User: How can a nanobody grip a patch of leucine, methionine and tryptophan, where greasy side chains need covering but nearby backbone groups still need hydrogen-bond partners? My target is a DNA-binding protein from Faecalibacterium, possibly one domain of it.

Target: MIIHEDPSPNSVSSPVSTAKDSRCYTVEDLMEMLLLSRPTVYRLLKQNEFRWFKVSGAYRISKASFEAWLNDGTVERNPAV

Starting nanobody: EVQLVESGGGQVETGGSLRLSCQASGSISRFFLLAWFRQRPGKEREFVATIITTLNEPTYGSSVKGRFTISRDNAKSTVYLQMNSLKPEDTAVYYCYAATLLGRSWGQGTQVTVSS

Predicted structure:
Amino acid sequence: MIIHEDPSPNSVSSPVSTAKDSRCYTVEDLMEMLLLSRPTVYRLLKQNEFRWFKVSGAYRISKASFEAWLNDGTVERNPAV
Amino acid sequence: EVQLVESGGGQVETGGSLRLSCQASGSISRFFLLAWFRQRPGKEREFVATIITTLNEPTYGSSVKGRFTISRDNAKSTVYLQMNSLKPEDTAVYYCYAATLLGRSWGQGTQVTVSS
Repeated sequence: MIIHEDPSPNSVSSPVSTAKDSRCYTVEDLMEMLLLSRPTVYRLLKQNEFRWFKVSGAYRISKASFEAWLNDGTVERNPAV
Repeated sequence: EVQLVESGGGQVETGGSLRLSCQASGSISRFFLLAWFRQRPGKEREFVATIITTLNEPTYGSSVKGRFTISRDNAKSTVYLQMNSLKPEDTAVYYCYAATLLGRSWGQGTQVTVSS
């Protein structure tokens, strides 16, 4: 019986958390991109319109989710008005 | 690369009103953010107003809130800044700014002068 296996079948995949933050924005990135104050960015995150999570107390915003949210606002909402 | 052209600047008396326009090459509905900045004499360029397409309300700098209104007309590919109750301290070069995920553009600026 292999009791000596690492207890974390995903421990290797978990260290990917340090693989690169190239797939995530920070709060400061959103402040710069959106021209918003830090408190306003926090308020936006709480609305949960796009995916984000915390790692060791730092916010990480999914680039793909955030960009999809921004693009949704740029394509379909204006043609009829 | 998107081109932005400001117009509507000029000289106006204290208490007066002026409307700035910024016309984009191409549809402005492609921008997630449209904004106005200004640079007052001897000062750094500062934020004036923004529209973010996925948010319900514009954001304003504290010194212009209640007096300035940003708006847009997607059919004309134009963003506006309505400036009311103008003061001498509003004298500045006003710049239009627009952002997509692919790039950001600045206009060349239009001068606004508010005389006493």

Reply: All structures and binding effects here are predictions, and none of these binders has been made or tested. Numbering runs sequentially along each chain, without an antibody scheme.

The site combines the target's helical Met33 and Leu34, its loop residues Leu35 and Leu36, and a helical stretch from Glu67 to Thr74. The starting nanobody is the current lead.

User: What do the binder replacements F32Y, L33N and L55I do?

Reply: This mutant ranks far worse. In the lead's CDR1 loop, Phe32 rests against target Met33, Leu34 and Leu70, and Leu33 against target Leu34 and Leu35. CDR2's Leu55 meets target Trp69. The mutant has no reliable placement, so its contacts cannot identify a culprit.

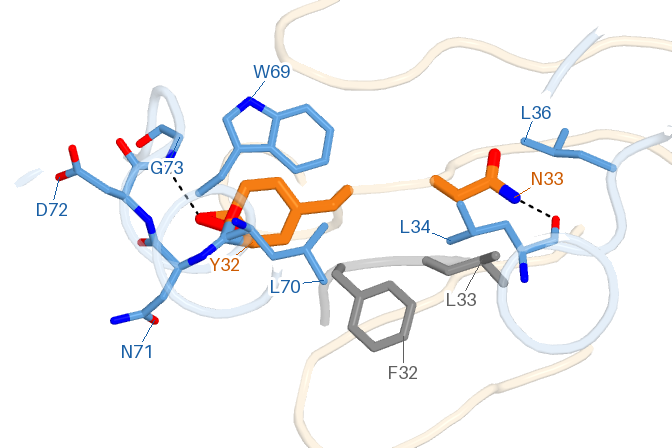
F32Y and L33N near target Leu34, Trp69 and Leu70, with old side chains gray, new ones orange and target residues blue. In every panel, a dashed line is a polar contact in that particular model; the description keeps to bonds found in a majority of the models.

User: What about L33N with T54V?

Reply: It also ranks far worse. CDR2's Thr54 originally lies against target Trp69, Leu70 and Gly73. Valine swaps its hydroxyl for a methyl, while asparagine makes position 33 polar. Where either ends up is uncertain.

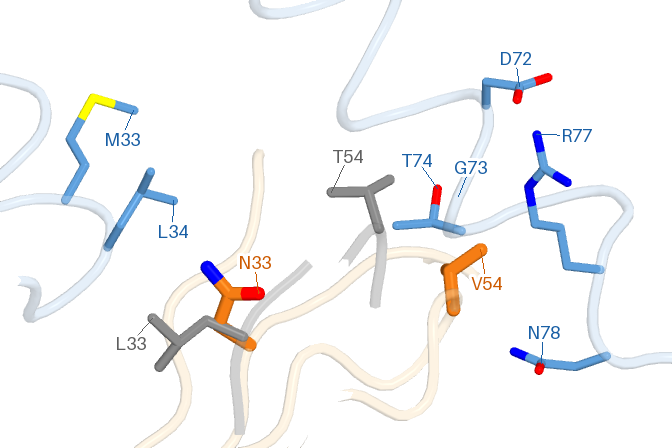
T54V and L33N with target Met33, Leu34 and Gly73.

User: And F32L, T54V and Y97V?

Reply: Together they rank far worse. Two binder rings disappear, including CDR3's Tyr97, which covers target Leu35. Reduced nonpolar coverage could explain why no convincing complex emerges.

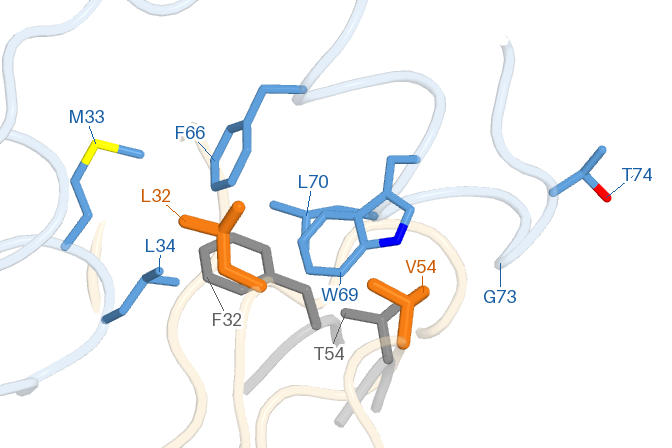
F32L and T54V with target Leu34, Trp69 and Leu70.

User: How do F31L and T53I fare?

Reply: Far worse than the current lead. Binder Phe31 only grazes target Thr74, and binder Thr53 skims target Leu70, Gly73 and Thr74. Such light contacts do not explain the mutant's uncertain docking.

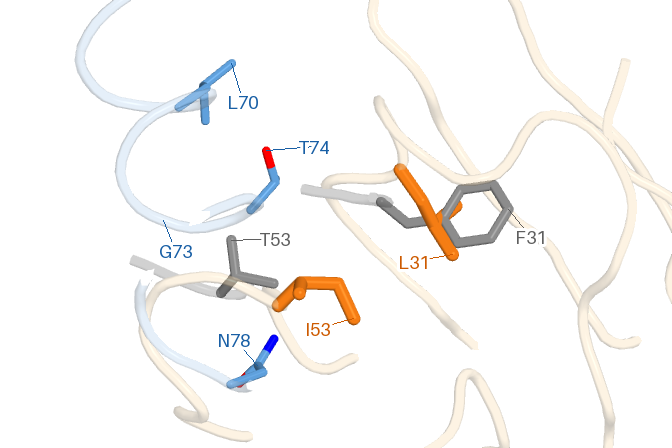
T53I and F31L with target Leu70, Gly73 and Thr74.

User: What happens with S29G and T54G?

Reply: The pair ranks far worse, with no dependable binding geometry. CDR1's Ser29 only brushes target Thr74 and Val75, but Thr54 fits against the target helix. Glycine removes both side chains and may loosen the loops.

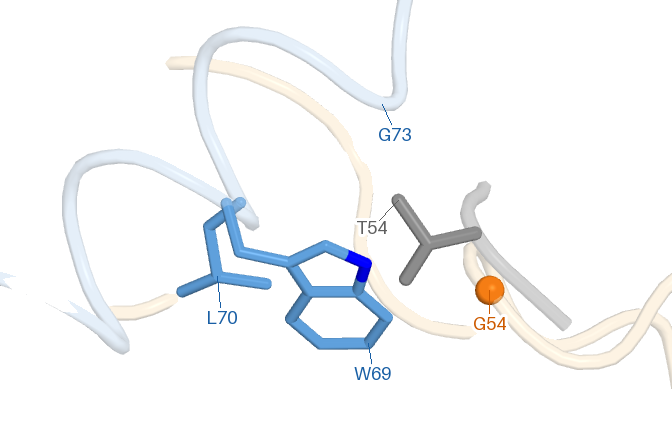
T54G with target Trp69, Leu70 and Gly73.

User: And S29Y, I52P and R104Q?

Reply: This mutant ranks far worse and cannot be placed reliably. CDR2's Ile52 contacts target Leu34 and Leu36, whereas CDR3's Arg104 just reaches target Met33. Proline might distort CDR2, though added bulk at 29 or lost charge at 104 could also matter.

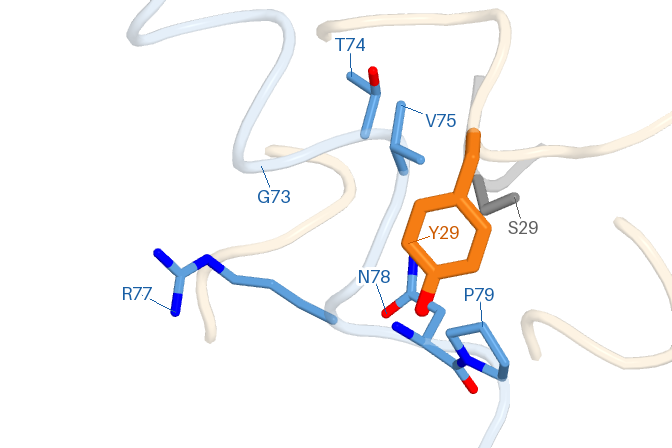
S29Y with target Thr74, Val75 and Arg77.

User: What about L33W, T50Y and T54L?

Reply: The ranking is far worse. Binder Leu33 and framework Thr50 already sit against target Leu35. All three replacements add bulk, so crowding is plausible, although the new arrangement is unresolved.

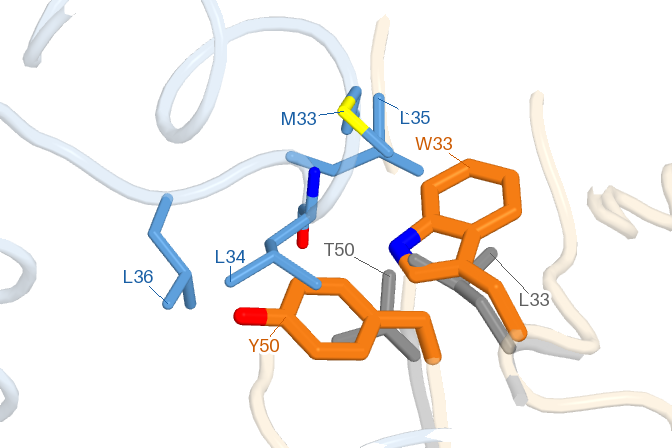
L33W and T50Y with target Leu34, Leu35 and Leu36.

User: How does F32Y do with L101G?

Reply: It ranks far worse, leaving no trustworthy interface. CDR3's Leu101 leans on target Glu67, and glycine has no side chain to take over. That possible loss cannot be separated from the hydroxyl added at 32.

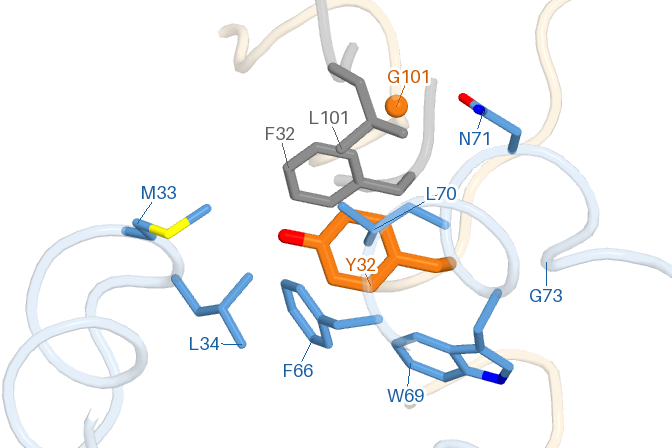
F32Y and L101G with target Met33, Leu34 and Leu70.

User: And F31S, F32Y and L33M?

Reply: These rank far worse too. They rewrite the CDR1 stretch covering target Met33 through Leu35, removing a ring and introducing a more flexible chain. The loop may lose its shape, but its new contacts are unknown.

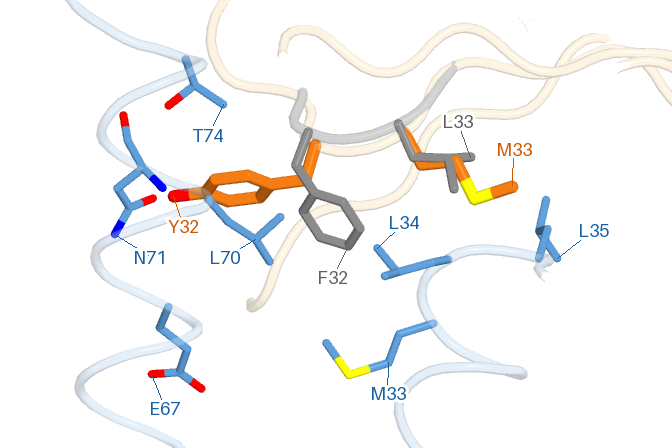
F32Y and L33M with target Met33, Leu34 and Leu35.

User: What about F32Y, I52L and T54V?

Reply: This mutant ranks better and becomes the current lead. Binder Tyr32 keeps phenylalanine's contacts and adds a hydrogen bond to the backbone of target Met33. Leu52, like isoleucine, meets target Leu34 and Leu36. Val54 retains target Trp69 and Leu70 but not Gly73, and binder Leu55 loses its contact with Trp69.

The hydrogen bond and a greasier side chain facing the helix may both help. However, F32Y and T54V also appear in poorer mutants, and nothing isolates I52L, so the credit belongs to the combination.

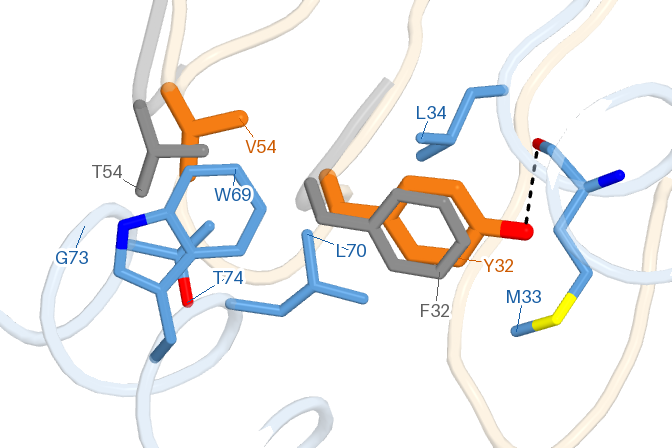
F32Y and T54V with target Met33, Trp69 and Leu70.

User: From there, what do S29Y, F31Q and L101G do?

Reply: They rank far worse, and the docking becomes unclear. Binder Ser29 and Phe31 lightly touch target Thr74, while Leu101 meets target Glu67. Another setback involving L101G suggests that this leucine matters, without proving it.

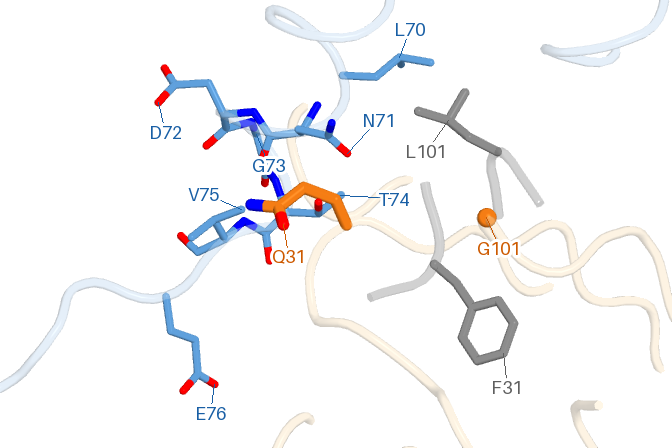
L101G and F31Q with target Leu70, Asn71 and Thr74.

User: And L33Q, T53A and Y97W?

Reply: Far worse than the current lead. There, binder Leu33 and Tyr97 contact target Leu35, and Thr53 now rests on target Thr74. Changing polarity and size together may spoil those fits, but no credible pose shows how.

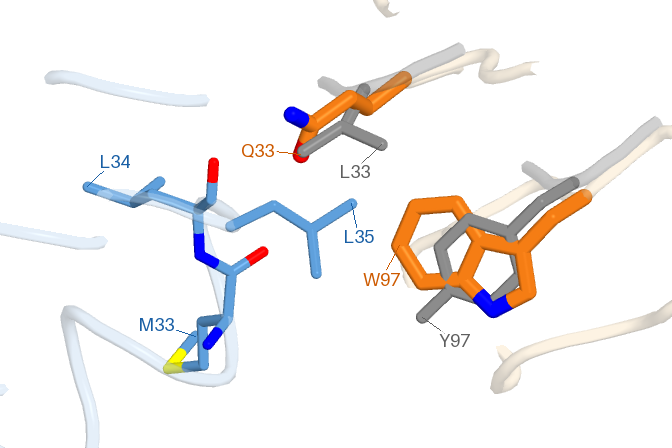
L33Q and Y97W with target Met33, Leu34 and Leu35.

User: How about R30H, A35Q and L101Y?

Reply: That set ranks far worse. Binder Arg30 grazes target Thr74, and binder Ala35 grazes target Leu35. Glutamine may not fit there, or tyrosine may crowd target Glu67. With the placement in doubt, both remain guesses.

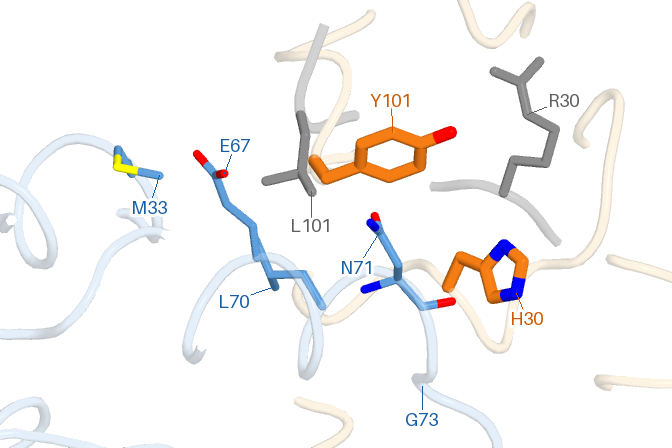
L101Y and R30H with target Glu67, Leu70 and Asn71.

User: What happens with L102A and G103E?

Reply: The pair ranks better, and both replacements join the current lead. Neither CDR3 position touches the target consistently, before or after, so contacts do not explain the gain. Trimming a leucine and exchanging glycine for a charged residue might alter the loop's preferred shape.

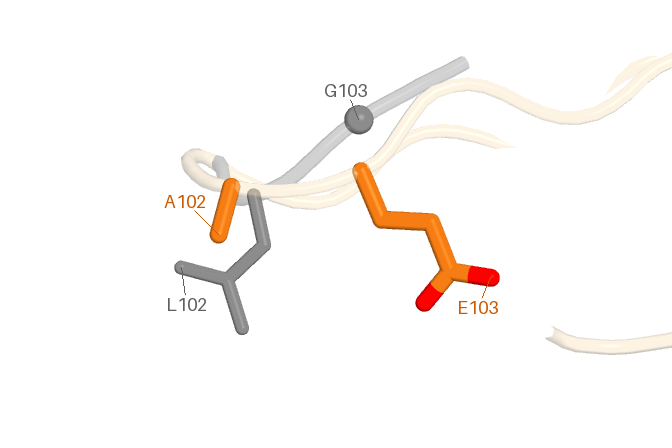
L102A and G103E, with no target residue close enough to draw.

User: And L33Y with L52W?

Reply: This mutant ranks far worse, without a well-defined complex. Both binder leucines contact target Leu34, with Leu33 also reaching target Leu35 and Leu52 target Leu36. Large rings may overfill that shared space.

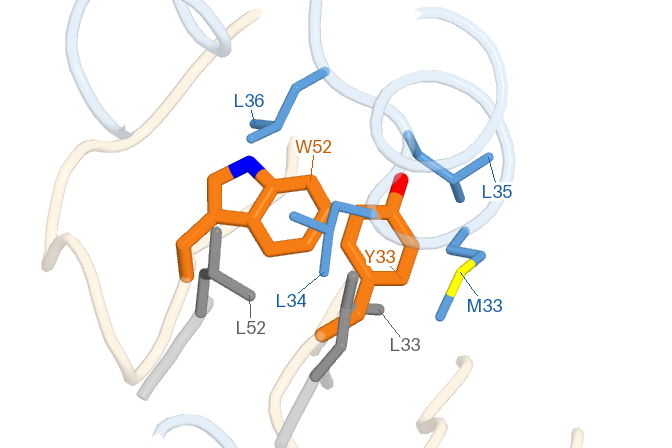
L52W and L33Y with target Leu34, Leu35 and Leu36.

User: What about L33N, L55I and E57L?

Reply: It ranks better, and all three carry forward. Binder Asn33 gives up target Leu35 but stays against Leu34 and hydrogen-bonds to its backbone. In CDR2, positions 55 and 57 go from no steady contact to light ones, Ile55 with target Leu44 and Trp69, and Leu57 with target Thr40. Meanwhile, binder Tyr32 loses its hydrogen bond, and Leu52 loses target Leu36.

A short amide can suit an accessible backbone group. Yet L33N and L55I, alongside F32Y, rank far worse on the starting nanobody, so their value seems to depend on E57L or the other accumulated replacements.

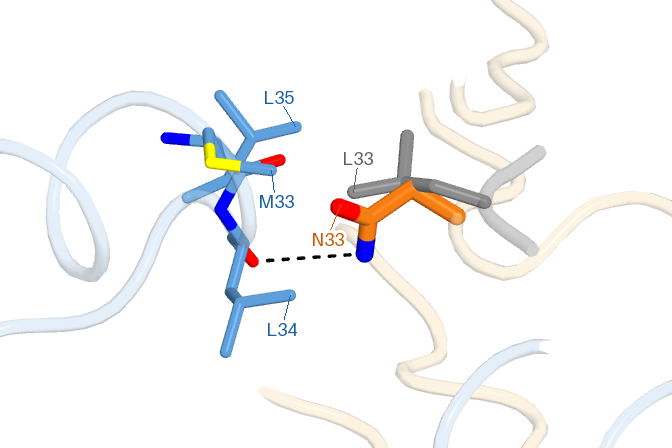
L33N with target Met33, Leu34 and Leu35.

User: Which design is best overall, and what does this target want?

Reply: The best is the current lead: EVQLVESGGGQVETGGSLRLSCQASGSISRFYNLAWFRQRPGKEREFVATILTVINLPTYGSSVKGRFTISRDNAKSTVYLQMNSLKPEDTAVYYCYAATLAERSWGQGTQVTVSS

It carries F32Y, L33N, I52L, T54V, L55I, E57L, L102A and G103E. It ranks far better than the start, with moderate confidence in its predicted interface.

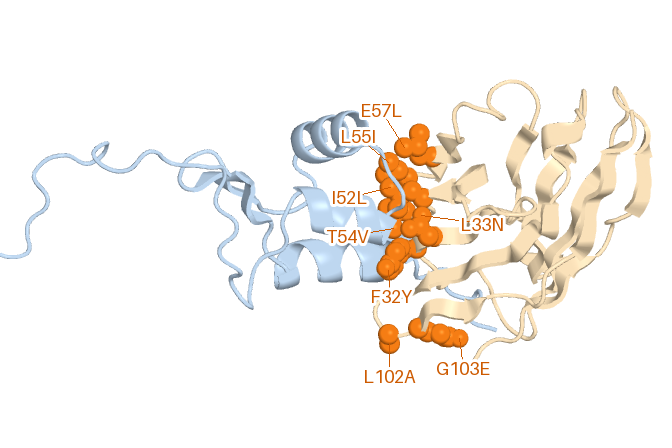
The whole final complex, with the target pale blue, the binder pale orange and changed side chains as orange spheres.

The predictions favor close nonpolar coverage of the target's leucines, supplemented by a hydrogen bond to its backbone. On the binder, that means an aromatic Tyr32 bridging target Leu34 and Leu70, and a medium aliphatic residue at 52 against Leu34. Framework Phe37, Phe47 and Thr50 join Tyr97 around target Leu35. A compact Val54 fits target Trp69, Leu70 and Gly73, while Leu101 covers target Glu67 and Leu70. Position 33 takes leucine or, in the final context, a hydrogen-bonding asparagine.

They disfavor combinations with large rings at binder positions 33, 50 or 52, proline at 52, glycine at 54 or 101, or replacement of Tyr97. Every mutant changes several residues, so these preferences apply to combinations, and a replacement from a poor mutant can still belong in a better one.